# Substitutions in an antibody Fv against a Megamonas DUF3850 protein

A phenylalanine stands out at this site as its only aromatic residue, set in a helical stretch among lysines and an aspartate, with acidic loop residues nearby. The target is a DUF3850 domain-containing protein from Megamonas, possibly just one domain of it, and the binder is an antibody Fv.

Target sequence: MFTLNKIKFFCTKKVNDLSKNSINFKLEMNEAIEKFLKEDWGDISKEDFVMNDKALKTGDRIIAKYKCKEYKDIYIIADTVLNNNAYEHASILFVDEY

Starting heavy and light chains: VH: QVQLQQSGAELMKPGASVKISCKATGYTFTDYYMEWVKQRPGHGLEWIGEINIEDGETNYNEKFKGKATFTADTSSNTAYMQLSSLTSEDSAVYYCARGKVKGDPGMAYWGQGTSVTVSS VL: DIKMTQSPSSMYASLGERVTITCKASQDDKPLISWFQQKPGKSPKTLIYRDSTLMDGVPSRFSGSGSGQDYSLTISSLEYEDMGIYYCLQYSKDPYTFGSGTKLEIK

Co-folded model of the target and the binder:
Amino acid sequence: MFTLNKIKFFCTKKVNDLSKNSINFKLEMNEAIEKFLKEDWGDISKEDFVMNDKALKTGDRIIAKYKCKEYKDIYIIADTVLNNNAYEHASILFVDEY
Amino acid sequence: QVQLQQSGAELMKPGASVKISCKATGYTFTDYYMEWVKQRPGHGLEWIGEINIEDGETNYNEKFKGKATFTADTSSNTAYMQLSSLTSEDSAVYYCARGKVKGDPGMAYWGQGTSVTVSS
Amino acid sequence: DIKMTQSPSSMYASLGERVTITCKASQDDKPLISWFQQKPGKSPKTLIYRDSTLMDGVPSRFSGSGSGQDYSLTISSLEYEDMGIYYCLQYSKDPYTFGSGTKLEIK
Repeated sequence: MFTLNKIKFFCTKKVNDLSKNSINFKLEMNEAIEKFLKEDWGDISKEDFVMNDKALKTGDRIIAKYKCKEYKDIYIIADTVLNNNAYEHASILFVDEY
Repeated sequence: QVQLQQSGAELMKPGASVKISCKATGYTFTDYYMEWVKQRPGHGLEWIGEINIEDGETNYNEKFKGKATFTADTSSNTAYMQLSSLTSEDSAVYYCARGKVKGDPGMAYWGQGTSVTVSS
Repeated sequence: DIKMTQSPSSMYASLGERVTITCKASQDDKPLISWFQQKPGKSPKTLIYRDSTLMDGVPSRFSGSGSGQDYSLTISSLEYEDMGIYYCLQYSKDPYTFGSGTKLEIK
């Protein structure tokens, strides 16, 4: 199983700016991160949920989606680094930035 | 607290139809799939299929197409399974079940079961 | 369809004994495995999901493991309340399929 415990999150400029300027969005983003680390992939189809769960065995890209009220929904997208059994980087972006 | 409360036991005649209910409490009903499972003595457990409560989309095990029909009523937080053209092979305990998190088809929470007996 | 071959079909064990129940998937399709306990007259209770993740409130003496086609449920030290029938389920490929069950009895 590939671990999420080594993951570092980074945000797009728009996500970062909103998180600094809106306490409500910051709370939404923090909730999404907590869900992601618990392997709750959010508001995606059953098929994509199963694909993300299988990715924990294969190291394939994980794509999670979370509803947000402040602006737009966000993706959390995680990738592995070659030759590691870990997801090491995750991007947080608005759905229209993908 | 997640609870799935099923309707009571049914004694049915061959050829009839029966509708089993599964009332959900303790969570947002529309966020989760509902799974349906059949258990006959000596035959183990069989997955019948599932319904996406959010949009009503159904997915049936091929063995049960034409036998089982899933519906849901979001105003009463109740899922239904109808079994048609009953035969003795339909005598079983039927369960509804829900996944642990949104989108998860793993059966984490189970109803108490509904016994259907078809007498000839 | 993925067949889940569960073994043994029944077993006797003593209190405090380590118990292992196995399921073999007919294909290495990266299956996702759950494990259930069913006591007489009760509905199934989920113990393990996603191969090895314990459900909340399940005692830590239960564990799940496996890779490829071979998966197992282990009880590290058998307790009286662990009697019942155990089932595995694969839920990663339609149709979802169960193992035939293992009846666990205490001597």

Residues are numbered sequentially along each chain, without an antibody numbering scheme. All structures and binding outcomes here were predicted by computer, and none was measured. Each mutant was built on the best design so far and compared with it, beginning with an Fv that could not be placed reliably on the target.

## Heavy Gly103Gln + light Asp51Gly

The first mutant combined heavy Gly103Gln in CDR-H3 with light Asp51Gly in CDR-L2, where neither original residue had contacts that could be trusted. It was predicted to bind more weakly than the start and was dropped. Its placement was also uncertain, leaving no structural explanation and no way to separate the substitutions.

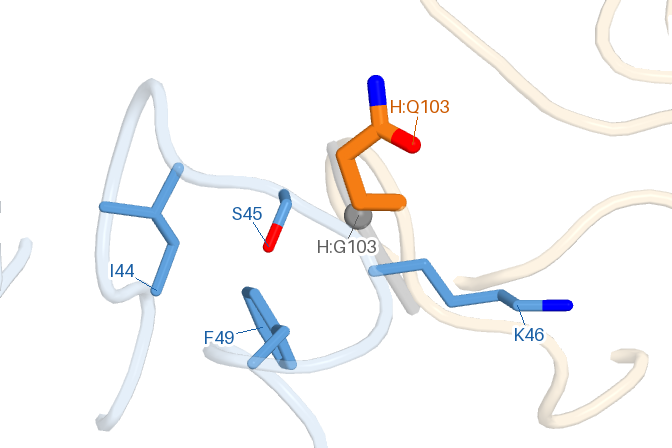
Heavy Gly103Gln near target Ile44, Ser45, Lys46 and Phe49, with the old side chain in gray, the new one in orange and target residues in blue. In every panel, a dashed line is a polar contact in that particular model; the text counts only contacts that most of the models share.

## Heavy Val101Thr

Heavy Val101, in CDR-H3, likewise had no assignable partners. With threonine there, the modelled result was a loss of binding, so valine stayed. Threonine swaps a methyl for a hydroxyl at nearly the same size, but with the complex still unsettled, the contacts could not say why that mattered.

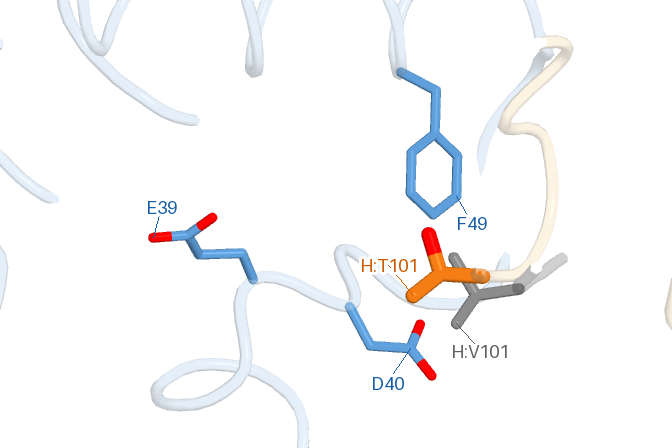
Heavy Val101Thr with target Glu39, Asp40 and Phe49.

## Light Lys93Asp

Light Lys93Asp reversed a charge in CDR-L3, where the lysine's surroundings were undefined. The prediction flagged a large affinity gain, and this became the best design so far. The Fv now had a credible placement, in which Asp93 just grazed target Lys54. So slight a contact suggests an electrostatic reason: removing a positive charge and adding a negative one probably eased the approach to a lysine-rich surface.

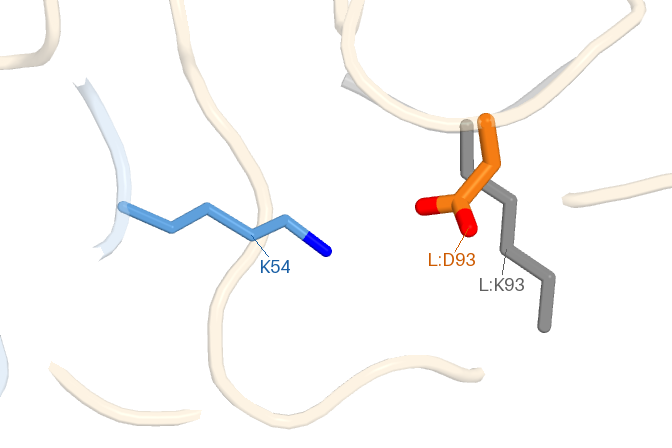
Light Lys93Asp with target Lys54.

## Heavy Tyr33Asp

Heavy Tyr33 in CDR-H1 lay against target Lys46 and was changed to aspartate. This mutant was predicted to bind far more weakly and was discarded. Asp33 hardly reached the lysine, and despite new contacts elsewhere, light Leu32 lost its packing with target Val50 and Lys54. An aromatic ring can support the long aliphatic stem of a lysine, and a short carboxylate was apparently a poor replacement, even with the complementary charge.

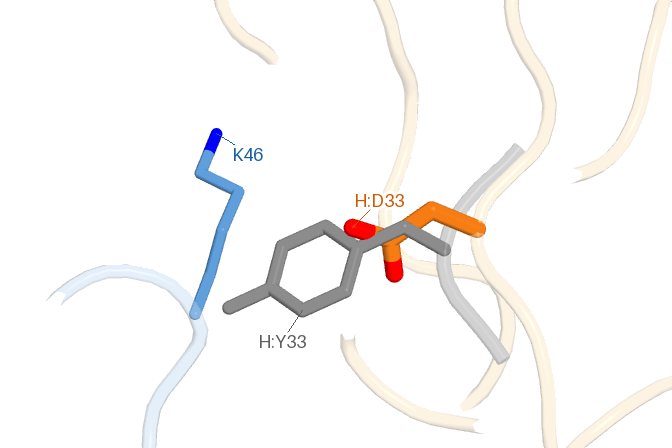
Heavy Tyr33Asp with target Lys46.

## Heavy Asp104Tyr

Heavy Asp104 in CDR-H3 rested on target Phe49, close to the like charge of target Asp53. Putting tyrosine there lowered the computed binding, and it was not kept. Tyr104 still met Phe49 and hydrogen-bonded to Asp53, while light Asp93 gained a salt bridge to target Lys54. Light Leu32 and Arg50, however, came away from target Val50 and Met1, respectively. Local chemistry that looked attractive did not explain the result, and the aspartate may have mattered to the loop's conformation.

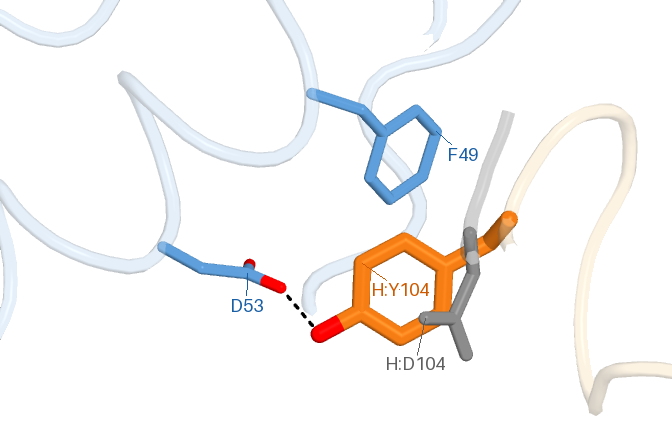
Heavy Asp104Tyr with target Phe49 and Asp53.

## Light Lys30Asn

Light Lys30 in CDR-L1, which leaned on target Thr58, was replaced by asparagine. The calculation pointed to a gain in affinity, and the substitution was carried forward alongside light Asp93. Asn30 packed against target Lys57 and hydrogen-bonded to it, and neighbouring light Asp29 gained a backbone hydrogen bond to target Lys54. A neutral amide probably suited this spot because it could engage a lysine without bringing another positive charge.

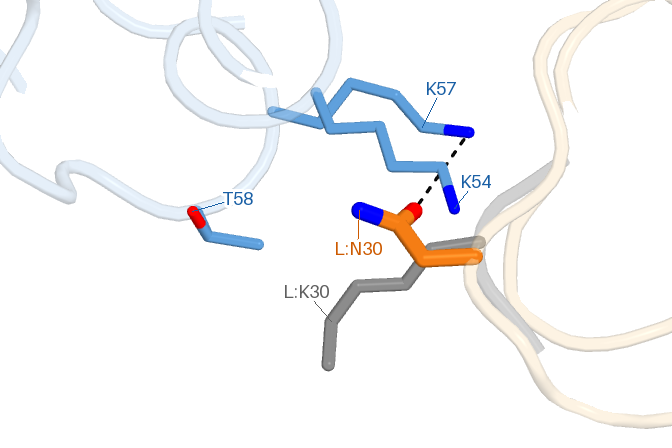
Light Lys30Asn with target Lys54, Lys57 and Thr58.

## Heavy Asp104Thr

Heavy Asp104, still against target Phe49 and near target Asp53, was next changed to threonine. Predicted binding was weaker than for the best design so far, and aspartate remained. Thr104 kept the Phe49 contact, but heavy Pro105 lost target Val50, light Arg50 lost target Met1, and light Asp51 lost its packing with target Lys57. As with tyrosine, relieving the apparent repulsion seemed to unsettle contacts elsewhere.

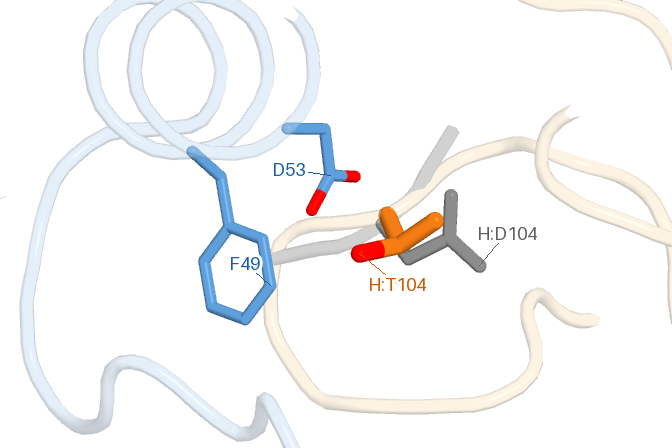
Heavy Asp104Thr with target Phe49 and Asp53.

## Heavy Gly103Val

Heavy Gly103 only brushed target Lys46 and Phe49. Giving it a valine side chain reduced the modelled binding, so glycine was retained. Val103 packed against both residues, and heavy Lys102 no longer sat close to the like charge of target Lys67, so the contacts offered no reason for the decline. Glycine may allow a turn in CDR-H3 that residues with side chains adopt less easily.

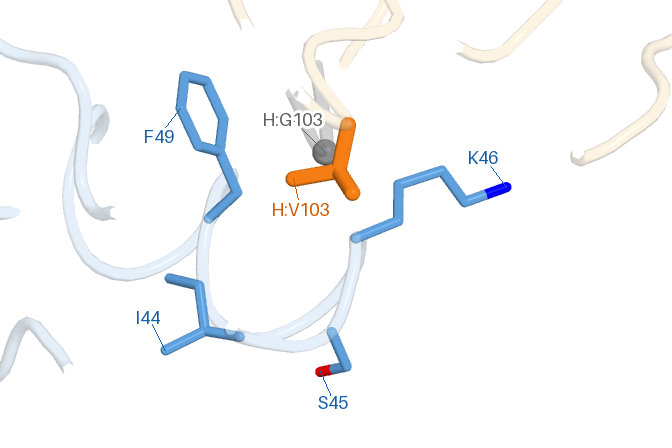
Heavy Gly103Val with target Ile44, Ser45, Lys46 and Phe49.

## Heavy Glu50Tyr + heavy Gly103Phe

This mutant paired heavy Glu50Tyr with heavy Gly103Phe. Glu50, in CDR-H2, packed against target Lys46 and formed a salt bridge with it, while Gly103 skimmed Lys46 and target Phe49. The pair was flagged for a large predicted loss of affinity and went no further.

Tyr50 kept the packing without the salt bridge, and Phe103 lay against target Asp43. Heavy Glu35 picked up a salt bridge to Lys46, but light Tyr96 lost its hydrogen bond to that lysine, and CDR-L2 lost some packing. The missing charge, the bulkier loop or both could have been responsible.

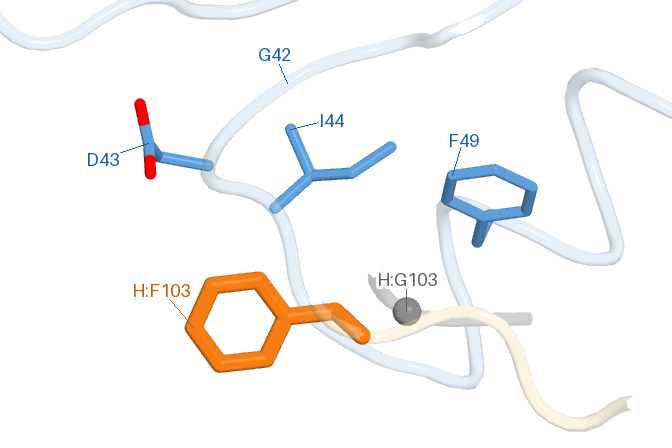
Heavy Gly103Phe with target Gly42, Asp43, Ile44 and Phe49.

## Heavy Tyr32His + light Tyr96Phe

Heavy Tyr32His altered a CDR-H1 residue with no persistent target contact, and light Tyr96Phe removed a CDR-L3 hydroxyl that hydrogen-bonded to target Lys46. The mutant was predicted to bind more strongly, and both substitutions entered the best design so far.

His32 had no lasting contact either, and Phe96 only grazed Lys46. The lysine, however, gained a salt bridge from light Asp94 and a hydrogen bond from heavy Tyr33 to its backbone. Heavy Lys102 settled against target Asp43 and heavy Asp104 was no longer close to target Asp53, although light Tyr71 lost a hydrogen bond to target Lys57. The rearrangement around Lys46 may explain the gain, but neither substitution can be credited alone.

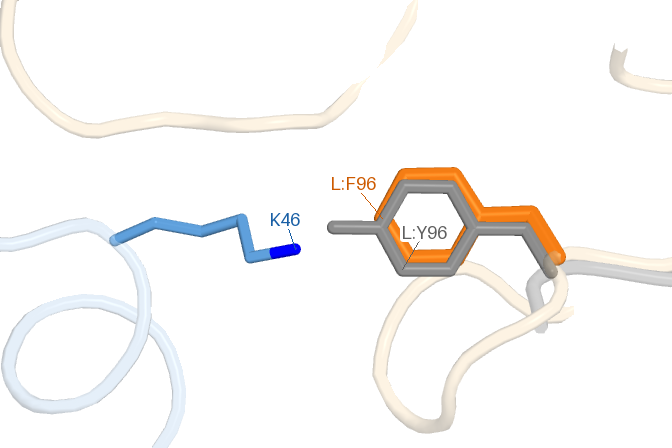
Light Tyr96Phe with target Lys46.

## Heavy Glu50Tyr

Heavy Glu50Tyr was then made by itself, again replacing the glutamate that lay against target Lys46 and paired with its charge. The expected result was a loss of binding, and glutamate stayed. Tyr50 preserved only the packing, while heavy Tyr33 lost its bond to the Lys46 backbone and heavy Lys102 its packing with target Asp43. Both mutants carrying this tyrosine thus suggested that Lys46 needed a carboxylate at this position.

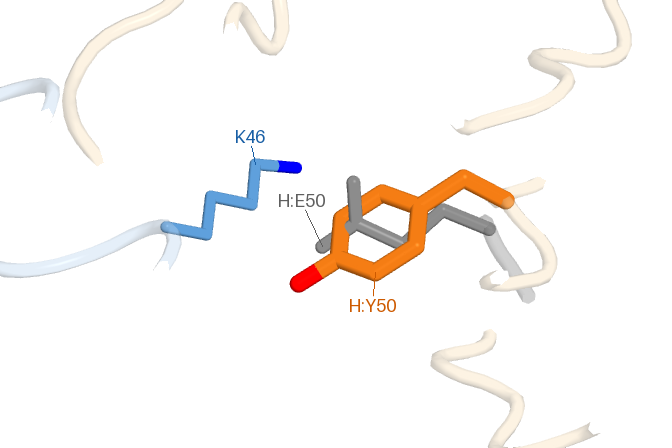
Heavy Glu50Tyr with target Lys46.

## Heavy Asp104Ser

Heavy Asp104, now simply resting on target Phe49, was changed to serine. The prediction indicated lower affinity, and the mutant was set aside. Ser104 still touched Phe49, and light Tyr71 regained its bond to target Lys57, but heavy Tyr33 lost its bond to the backbone of target Lys46. Large, branched and small neutral residues had all kept the Phe49 contact and all fared worse, suggesting that aspartate contributed through its charge or by shaping CDR-H3.

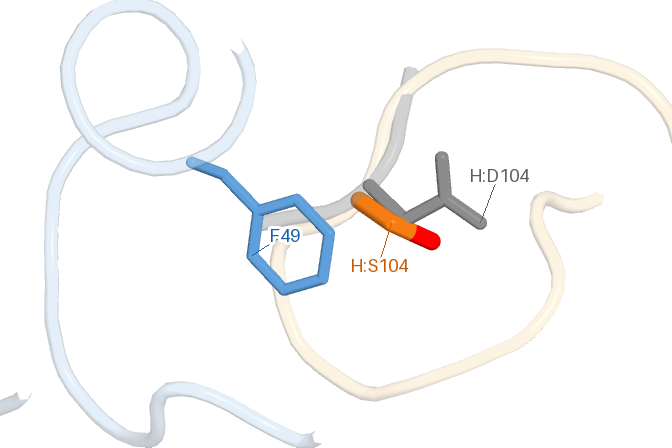
Heavy Asp104Ser with target Phe49.

## Light Tyr91Phe + light Phe96Leu

Light Tyr91Phe and light Phe96Leu changed CDR-L3 residues with only glancing contacts, Tyr91 to target Val50 and Asp53, and Phe96 to target Lys46. This mutant bound more weakly in the model, and neither substitution was kept.

Phe91 grazed only Val50, and Leu96 still brushed Lys46. Light Asp29 and Tyr71 gained polar contacts, but light Asn30 lost its hydrogen bond to target Lys57, heavy Pro105 left Val50, and light Arg50 left target Met1. Either position might help support the neighbouring loops, though their effects could not be separated.

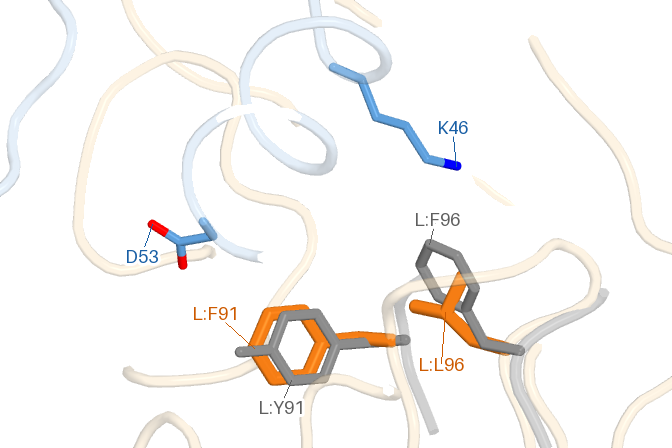
Light Tyr91Phe + light Phe96Leu with target Lys46 and Asp53.

## Light Asp93Glu

Light Asp93, at the edge of contact with target Lys54, was lengthened to glutamate. Predicted binding was essentially unchanged, so aspartate stayed. Glu93 reached far enough to form a salt bridge with Lys54. That this added nothing evident fit the idea that overall charge mattered more here than a particular ion pair.

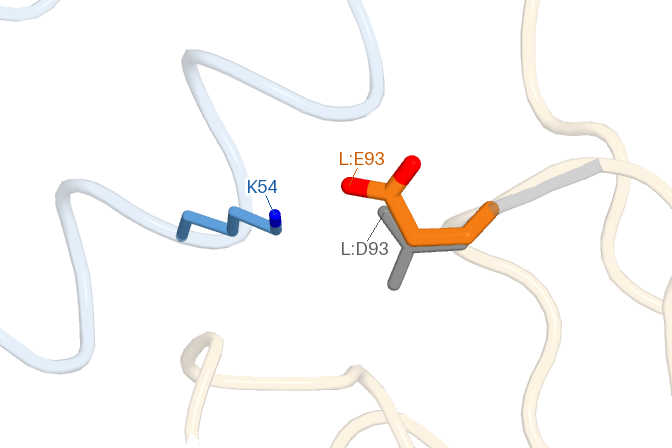
Light Asp93Glu with target Lys54.

## Heavy Pro105Thr

Heavy Pro105 in CDR-H3 nestled against target Lys46 and Val50 and was replaced by threonine. The computation flagged a large drop in affinity, and proline was retained. Thr105 met only Lys46, heavy Asp104 again sat near target Asp53, and heavy Tyr33 lost its bond to the Lys46 backbone. The light-chain contacts also shifted. Proline probably supplied both a nonpolar surface for Val50 and a restraint on the loop.

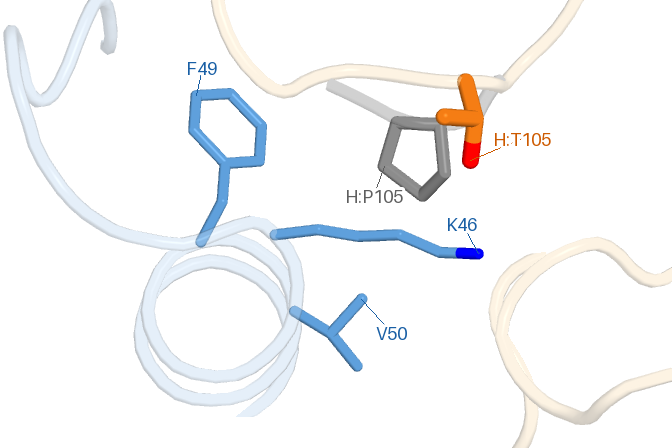
Heavy Pro105Thr with target Lys46, Phe49 and Val50.

## Light Pro31Asp

Light Pro31 in CDR-L1 hydrogen-bonded through its backbone to target Lys57 and was changed to aspartate. The mutant was predicted to bind far more weakly and was rejected. It could no longer be placed with confidence, so its contacts were unknown. Aspartate has the same backbone carbonyl, which suggests that the proline ring had been holding the loop in a useful shape.

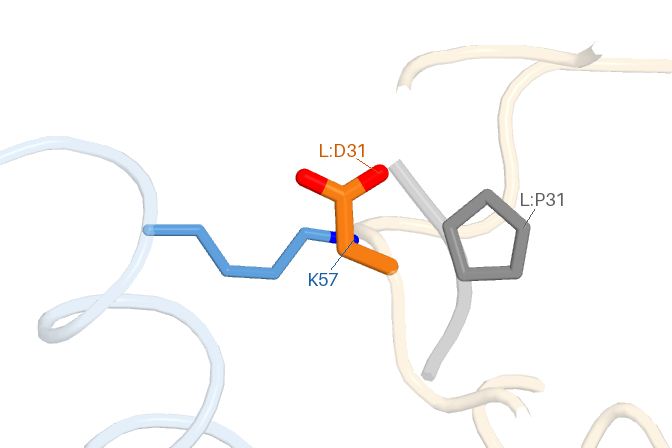
Light Pro31Asp with target Lys57, the mutant superimposed on the earlier design's pose.

## The final design

The best design overall carried heavy Tyr32His + light Lys30Asn + light Lys93Asp + light Tyr96Phe. It was predicted to bind far better than the start, with a confidently modelled interface.

Final heavy and light chains: VH: QVQLQQSGAELMKPGASVKISCKATGYTFTDHYMEWVKQRPGHGLEWIGEINIEDGETNYNEKFKGKATFTADTSSNTAYMQLSSLTSEDSAVYYCARGKVKGDPGMAYWGQGTSVTVSS VL: DIKMTQSPSSMYASLGERVTITCKASQDDNPLISWFQQKPGKSPKTLIYRDSTLMDGVPSRFSGSGSGQDYSLTISSLEYEDMGIYYCLQYSDDPFTFGSGTKLEIK

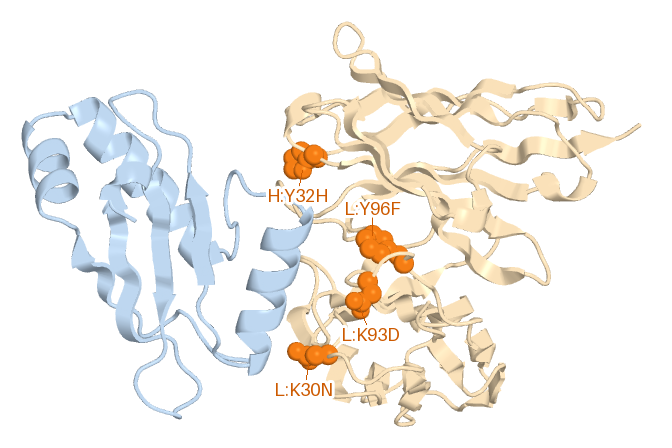
The final complex, with the target in pale blue, the binder in pale orange and side chains that differ from the start as orange spheres.

## What this target wants from a binder

The predictions favored surrounding target Lys46 with both packing and negative charge: an aromatic ring at heavy 33, proline at heavy 105, and carboxylates at heavy 50 and light 94. Target Phe49 and Val50 were covered by heavy Val101, Asp104 and Pro105 and by light Leu32. Toward target Lys54 and Lys57, the predictions preferred either acidic residue at light 93, a neutral amide at light 30 and proline at light 31.

Further salt bridges completed the modelled interface, though their individual worth was not isolated. Light Arg50 paired with target Glu39 and Asp53, light Asp51 with target Lys57, heavy Lys102 with target Asp43, and heavy Glu54 with target Lys67.

The predictions argued against lysine at light 30 or 93, against replacing heavy Tyr33, Glu50 or Asp104, and against disturbing heavy Gly103 or either contacting proline. An added contact was a poor guide by itself, since several mutants made one and were predicted to bind no better.